Researcher: The target is a PTS EIIA type-1 domain-containing protein from Lactiplantibacillus: MTQTMTKLTIVAPIAGLVQPTTSGVAGFTISPAEGNAVAPVTGTVTEVDAEALRIVIMTREGVQVTVALSQSQLQLGCQPCEALVRVGNYVKAGQVLVAIDLMTLQQLKKPIQVLTTIASMPDNLEMIKTNQDVKVDTPIARLY

The starting nanobody, numbered sequentially rather than by an antibody scheme, is: EVQLVESGGGLVQAGGSLRLSCVASGITVRDNTLAWYRQPPGNERDWVATIHKEQTFYADSVKGRFTVSRDNAKNTLYLQMNSLEPEDTATYYCWDLNNRIWGQGTLVTVSS

Modeller: Every structure and outcome here is a computed prediction, not a laboratory measurement.

Researcher: Does L97F compromise binding relative to the starting design?

Modeller: Yes, severely, according to the prediction. In the binder's CDR3, L97 rests against target L84, V85 and R86. With phenylalanine there, no reliable complex emerges, so the cause is unclear. The start remains the incumbent.

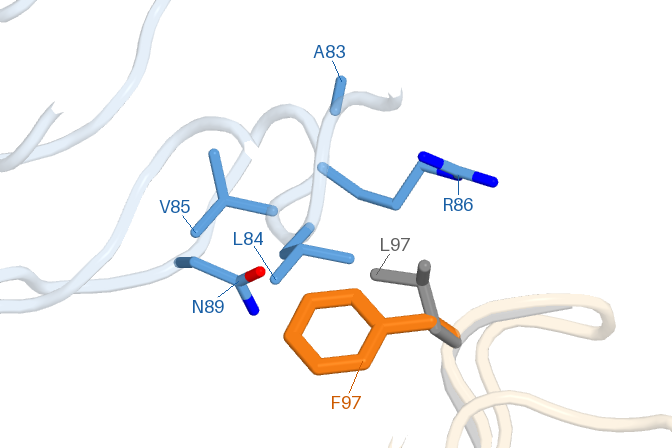
L97F overlaid on the earlier pose near target L84, V85 and R86, with the old side chain gray, the new one orange and target residues blue. Dashes in these pictures mark polar contacts in a single prediction; the discussion ignores those that don't recur across predictions.

Researcher: Is W95Y/L97F likely to strengthen binding?

Modeller: No, it probably weakens it greatly. Binder W95, also in CDR3, lies against target R86. Shrinking that ring to tyrosine does not rescue F97, and the placement stays uncertain.

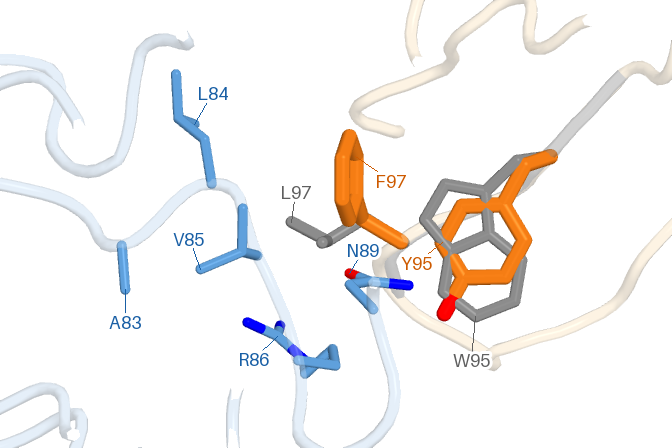
W95Y/L97F overlaid on the earlier pose near target L84, V85, R86 and N89.

Researcher: Can you tell me whether H52P damages the interface?

Modeller: Yes, binding likely suffers badly. H52 in the binder's CDR2 hydrogen-bonds to target E82 and nestles against it and L84. Proline cannot donate that bond and constrains the backbone, either of which could explain why no convincing pose is found.

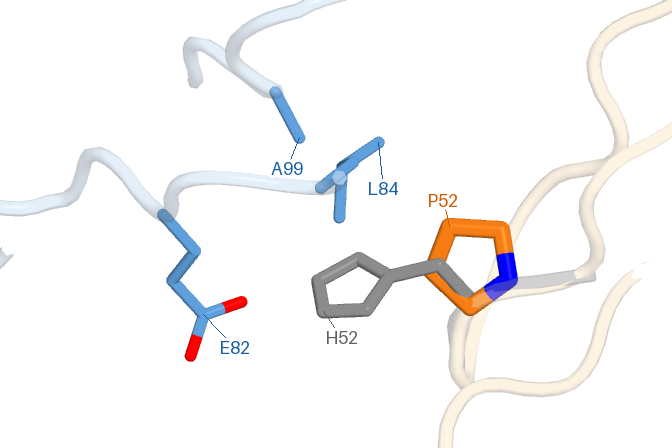
H52P overlaid on the earlier pose near target E82, L84 and A99.

Researcher: What does L97F/R100W do to affinity?

Modeller: It lowers predicted affinity sharply. The binder's CDR3 residue R100 touches target R86, putting two positive charges together. Tryptophan removes that repulsion but adds bulk, and alongside F97 it gives no dependable pose.

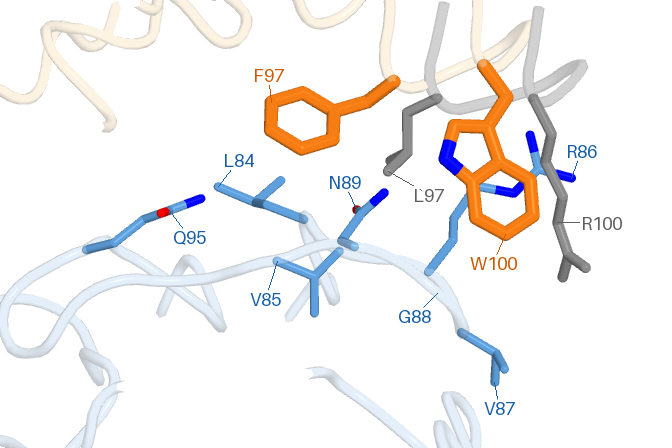
L97F/R100W near target V85, R86, G88 and N89.

Researcher: Is K53R/W95S a gain, a loss or neutral for binding?

Modeller: A large predicted loss. Binder K53, in CDR2, forms a salt bridge with target E82. Arginine keeps the charge but changes its geometry, while serine removes the ring that meets target R86. The complex becomes uncertain, and either swap could be responsible.

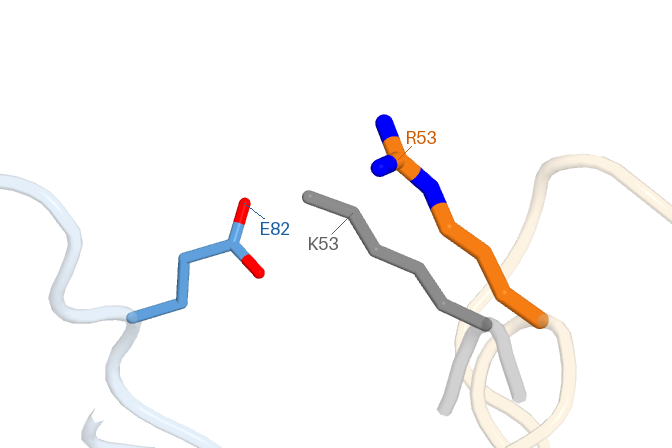
K53R overlaid on the earlier pose beside target E82.

Researcher: Does L97F/R100N compromise binding?

Modeller: No, it is a large predicted improvement and becomes the incumbent. F97 covers target A83 as well as L84, V85 and R86, and the backbones of binder F97 and N98 both hydrogen-bond to R86. N100 still touches R86, without the repulsion. Since L97F fares poorly alone, R100N makes the difference in this setting. Tryptophan is neutral too, so asparagine's small, polar shape probably matters beyond the loss of charge.

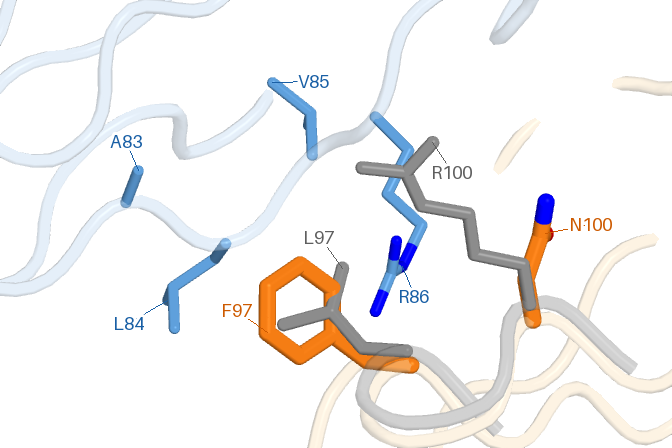
L97F/R100N beside target A83, L84, V85 and R86.

Researcher: Is adding W95Y likely to strengthen binding?

Modeller: Yes, likely, and it is carried forward with L97F/R100N. W95 leans on target R86 and N89, whereas Y95 touches N89 and hydrogen-bonds to it. Binder framework residue Y37 gains contact with target Y90 and Q95, plus a hydrogen bond to the Y90 backbone. Binder D60 no longer sits near the like-charged target D137, although binder E44 and F97 give up packing against Y90 and L84, respectively. The smaller ring may let the interface settle more favorably.

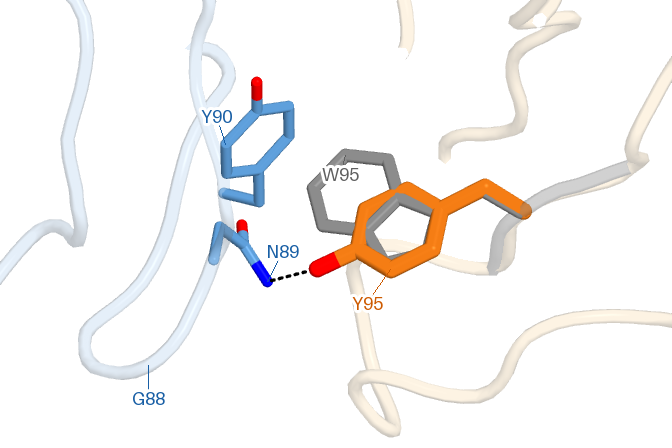
W95Y near target G88, N89 and Y90, with the old binder overlaid on the new pose.

Researcher: Would F57Y/N100R damage the interface?

Modeller: Yes, binding likely suffers heavily. In the incumbent, CDR2 residue F57 sits on a hydrophobic patch of target L84, V96 and A99, and N100 hydrogen-bonds to the backbone of target G88. The swaps bring a hydroxyl to that patch and return a positive charge near target R86. Either could explain the lack of a credible pose.

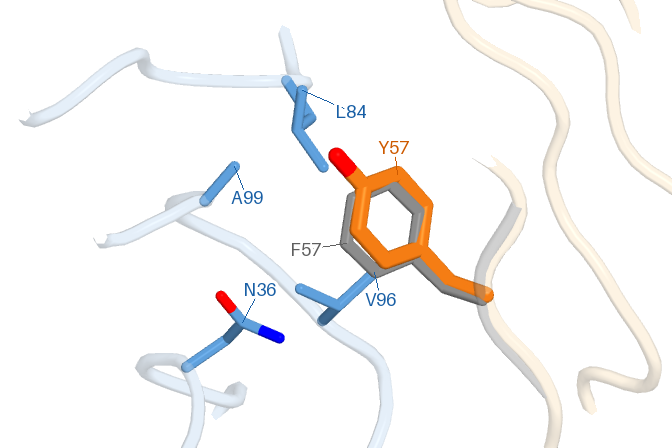
F57Y overlaid on the earlier pose near target N36, L84, V96 and A99.

Researcher: How does N98D/N100H affect affinity?

Modeller: Predicted affinity falls steeply. In the binder's CDR3, D98 turns simple contact with target R86 into a salt bridge. H100, however, only rests against target G88, without asparagine's hydrogen bond. That lost bond may outweigh the new charge pair, though the two swaps are not separated.

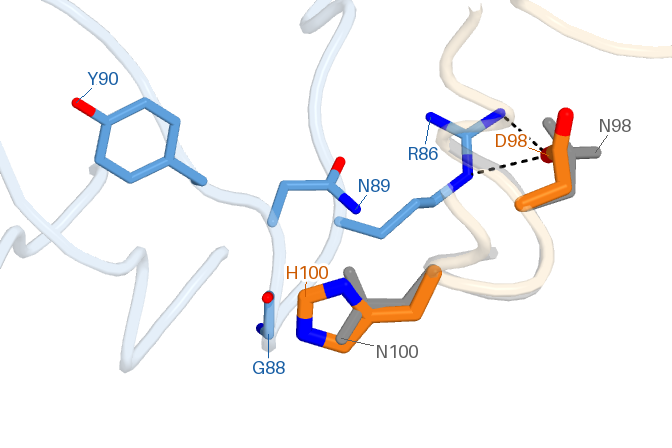
N98D/N100H near target R86, G88, N89 and Y90.

Researcher: Would you label Y95W/F97L a gain, a loss or neutral?

Modeller: A predicted loss. It leaves R100N as the only change from the start, and the nanobody docks differently. Y95 and F97 both hydrogen-bond to target N89 in the incumbent, the latter through its backbone. W95 instead meets target M58 and R60, while L97 meets T44, T46 and M58. N100 alone apparently cannot hold the incumbent's pose.

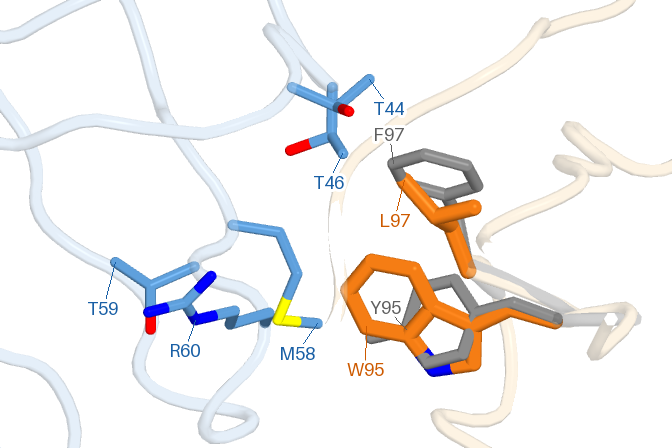
Y95W/F97L near target T44, T46, M58 and R60, with the old binder overlaid on the new pose.

Researcher: Does F57E compromise binding relative to the incumbent?

Modeller: Yes, it is predicted to compromise it severely, leaving no trustworthy pose. Glutamate replaces the ring covering target L84, V96 and A99. That probably sacrifices hydrophobic contact and puts a charge where nothing compensates for shedding its water.

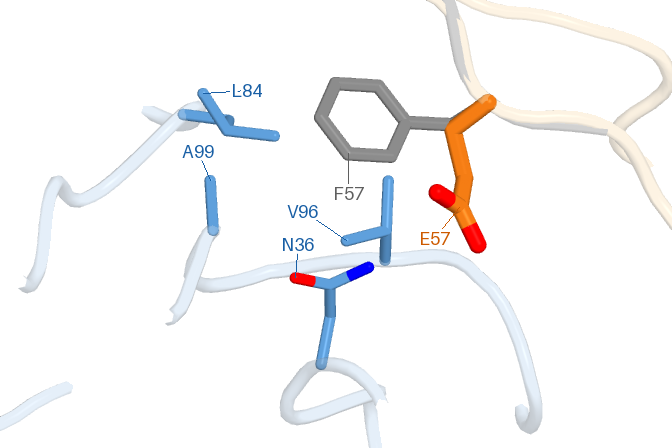
F57E overlaid on the earlier pose near target N36, L84, V96 and A99.

Researcher: Is T33D/F97P likely to strengthen binding?

Modeller: No, it probably weakens it greatly, and the docking is unresolved. Binder T33, in CDR1, only grazes target L84, so aspartate brings charge close to a hydrophobic residue. Proline removes F97's ring from target V85 and N89, and lacks the backbone NH that may supply the bond to N89. Both are plausible causes.

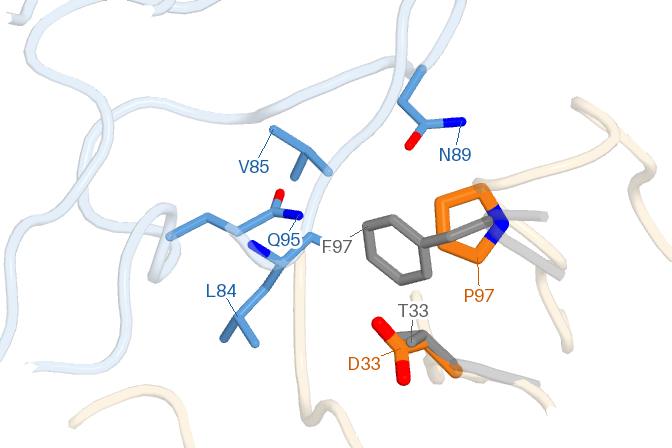
T33D/F97P overlaid on the earlier pose near target L84, V85 and N89.

Researcher: Can you tell whether Y95Q/F97T damages the interface?

Modeller: Binding likely holds, and the incumbent stays. Q95 only brushes target N89, and T97 loses the ring's packing but keeps the backbone hydrogen bond to N89. Binder N100 gains a bond to N89, and framework W47 picks up target G94, while framework W102 leaves target Y90. These exchanges may offset the loss of both rings.

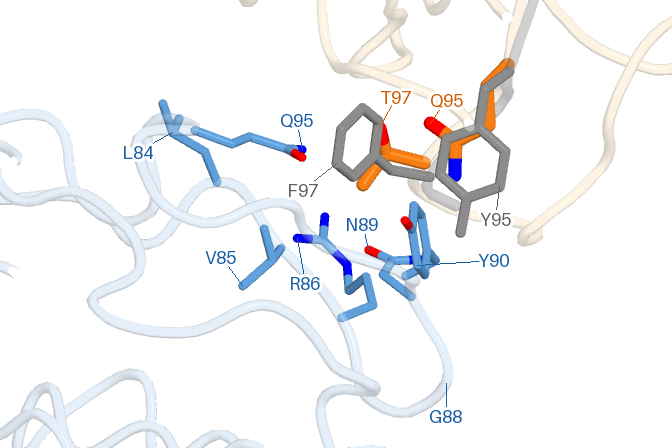
Y95Q/F97T near target V85, G88, N89 and Y90.

Researcher: What does T50S/Y95S do to affinity?

Modeller: Nothing meaningful; predicted affinity holds steady, so neither swap is kept. Binder position 50, in CDR2, has no consistent target contact with either residue. S95 loses tyrosine's hold on target N89, but N100 again bonds to N89 and also presses against G88. The earlier benefit of W95Y may therefore owe more to removing tryptophan than to adding a hydroxyl.

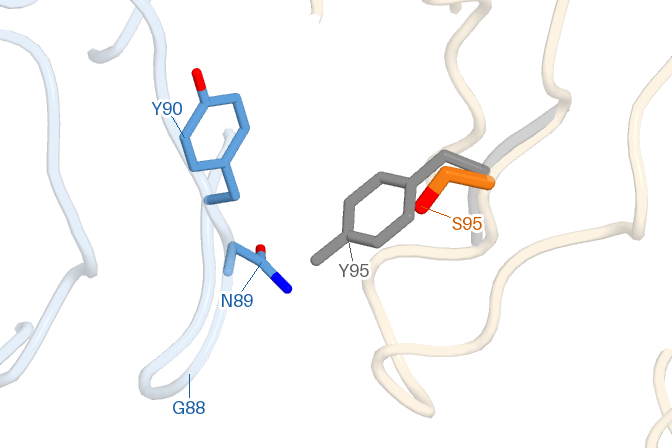
Y95S near target G88, N89 and Y90.

Researcher: Is Y95T/F97T a gain, a loss or neutral?

Modeller: Neutral in the prediction, leaving the incumbent in place. T95 makes no lasting target contact, while T97 touches target V85 and preserves the backbone bond to N89. Binder W102 loses target Y90, and N100 once more bonds to N89. A backbone bond needs no aromatic side chain, which may be why threonine serves here.

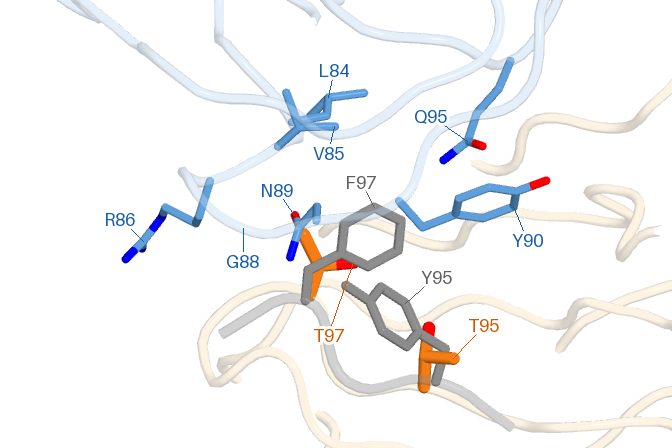
Y95T/F97T near target V85, G88, N89 and Y90.

Researcher: Does T33N/F57L compromise binding?

Modeller: Yes, the predicted loss is large, with no well-defined complex. Leucine is hydrophobic but may not span target L84, V96 and A99 as F57 does. Asparagine also alters the binder's marginal contact with L84, so the blame cannot go to F57L alone.

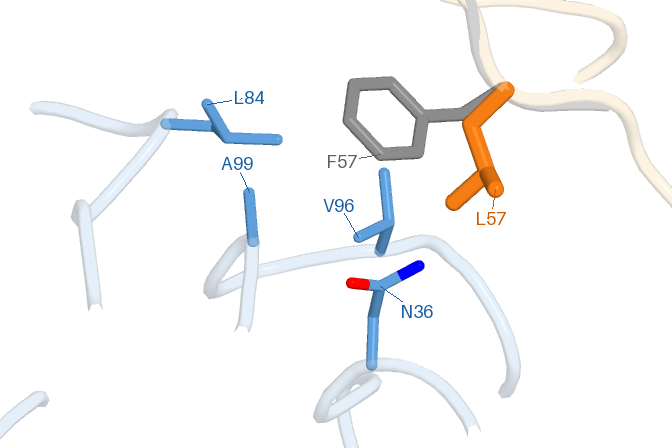
F57L overlaid on the earlier pose near target N36, L84, V96 and A99.

Researcher: Is N100G likely to strengthen binding?

Modeller: No, it probably weakens it drastically, and no reliable pose remains. Glycine removes the side chain that hydrogen-bonds to the backbone of target G88, and may loosen CDR3. Asparagine thus seems to contribute something of its own, beyond replacing arginine.

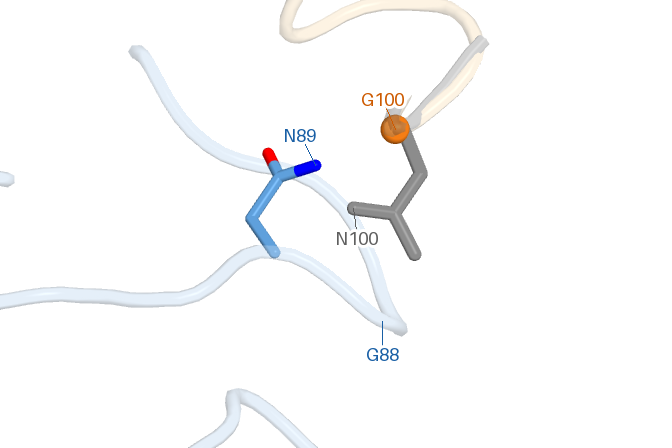
N100G overlaid on the earlier pose near target G88 and N89.

Researcher: Which design is best overall?

Modeller: W95Y/L97F/R100N, which has a confidently modelled interface and is predicted to bind far better than the start: EVQLVESGGGLVQAGGSLRLSCVASGITVRDNTLAWYRQPPGNERDWVATIHKEQTFYADSVKGRFTVSRDNAKNTLYLQMNSLEPEDTATYYCYDFNNNIWGQGTLVTVSS

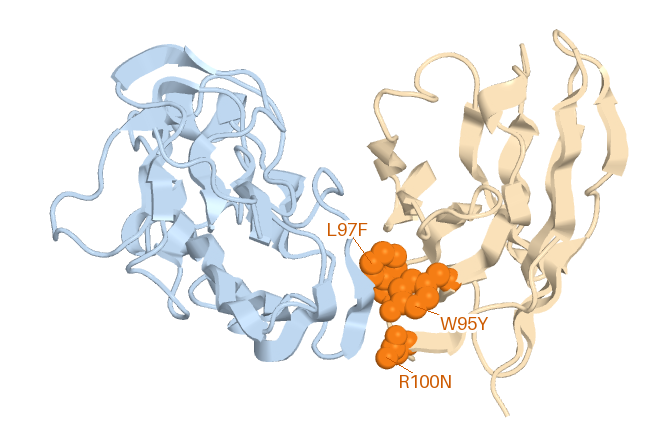
The whole final complex, with the target pale blue, the binder pale orange and the side chains that differ from the start as orange spheres.

Researcher: What does this target want from a binder?

Modeller: The predictions favor a CDR3 that hydrogen-bonds to target G88 and N89. Asparagine is the preferred residue at binder position 100, as designs with arginine, tryptophan, histidine or glycine there all fare much worse. With N100 in place, position 95 favors tyrosine over tryptophan, and smaller polar residues hold up in the combinations tried. Position 97 accepts phenylalanine, or threonine alongside Q95 or T95, each keeping the backbone bond to N89.

In CDR2, they favor keeping F57 on the hydrophobic patch of target L84, V96 and A99, with H52 and K53 engaging target E82. The binder's framework also contributes, although no swap probes it: Y37, R45, W47 and W102 meet target Y90 or Q95, E44 pairs with target R60 and K92, and D46 with K92.

The predictions argue against a charge at binder position 57, proline at 52 and probably 97, and a positive charge facing target R86. They also caution against trading N100's hydrogen bond for a salt bridge nearby.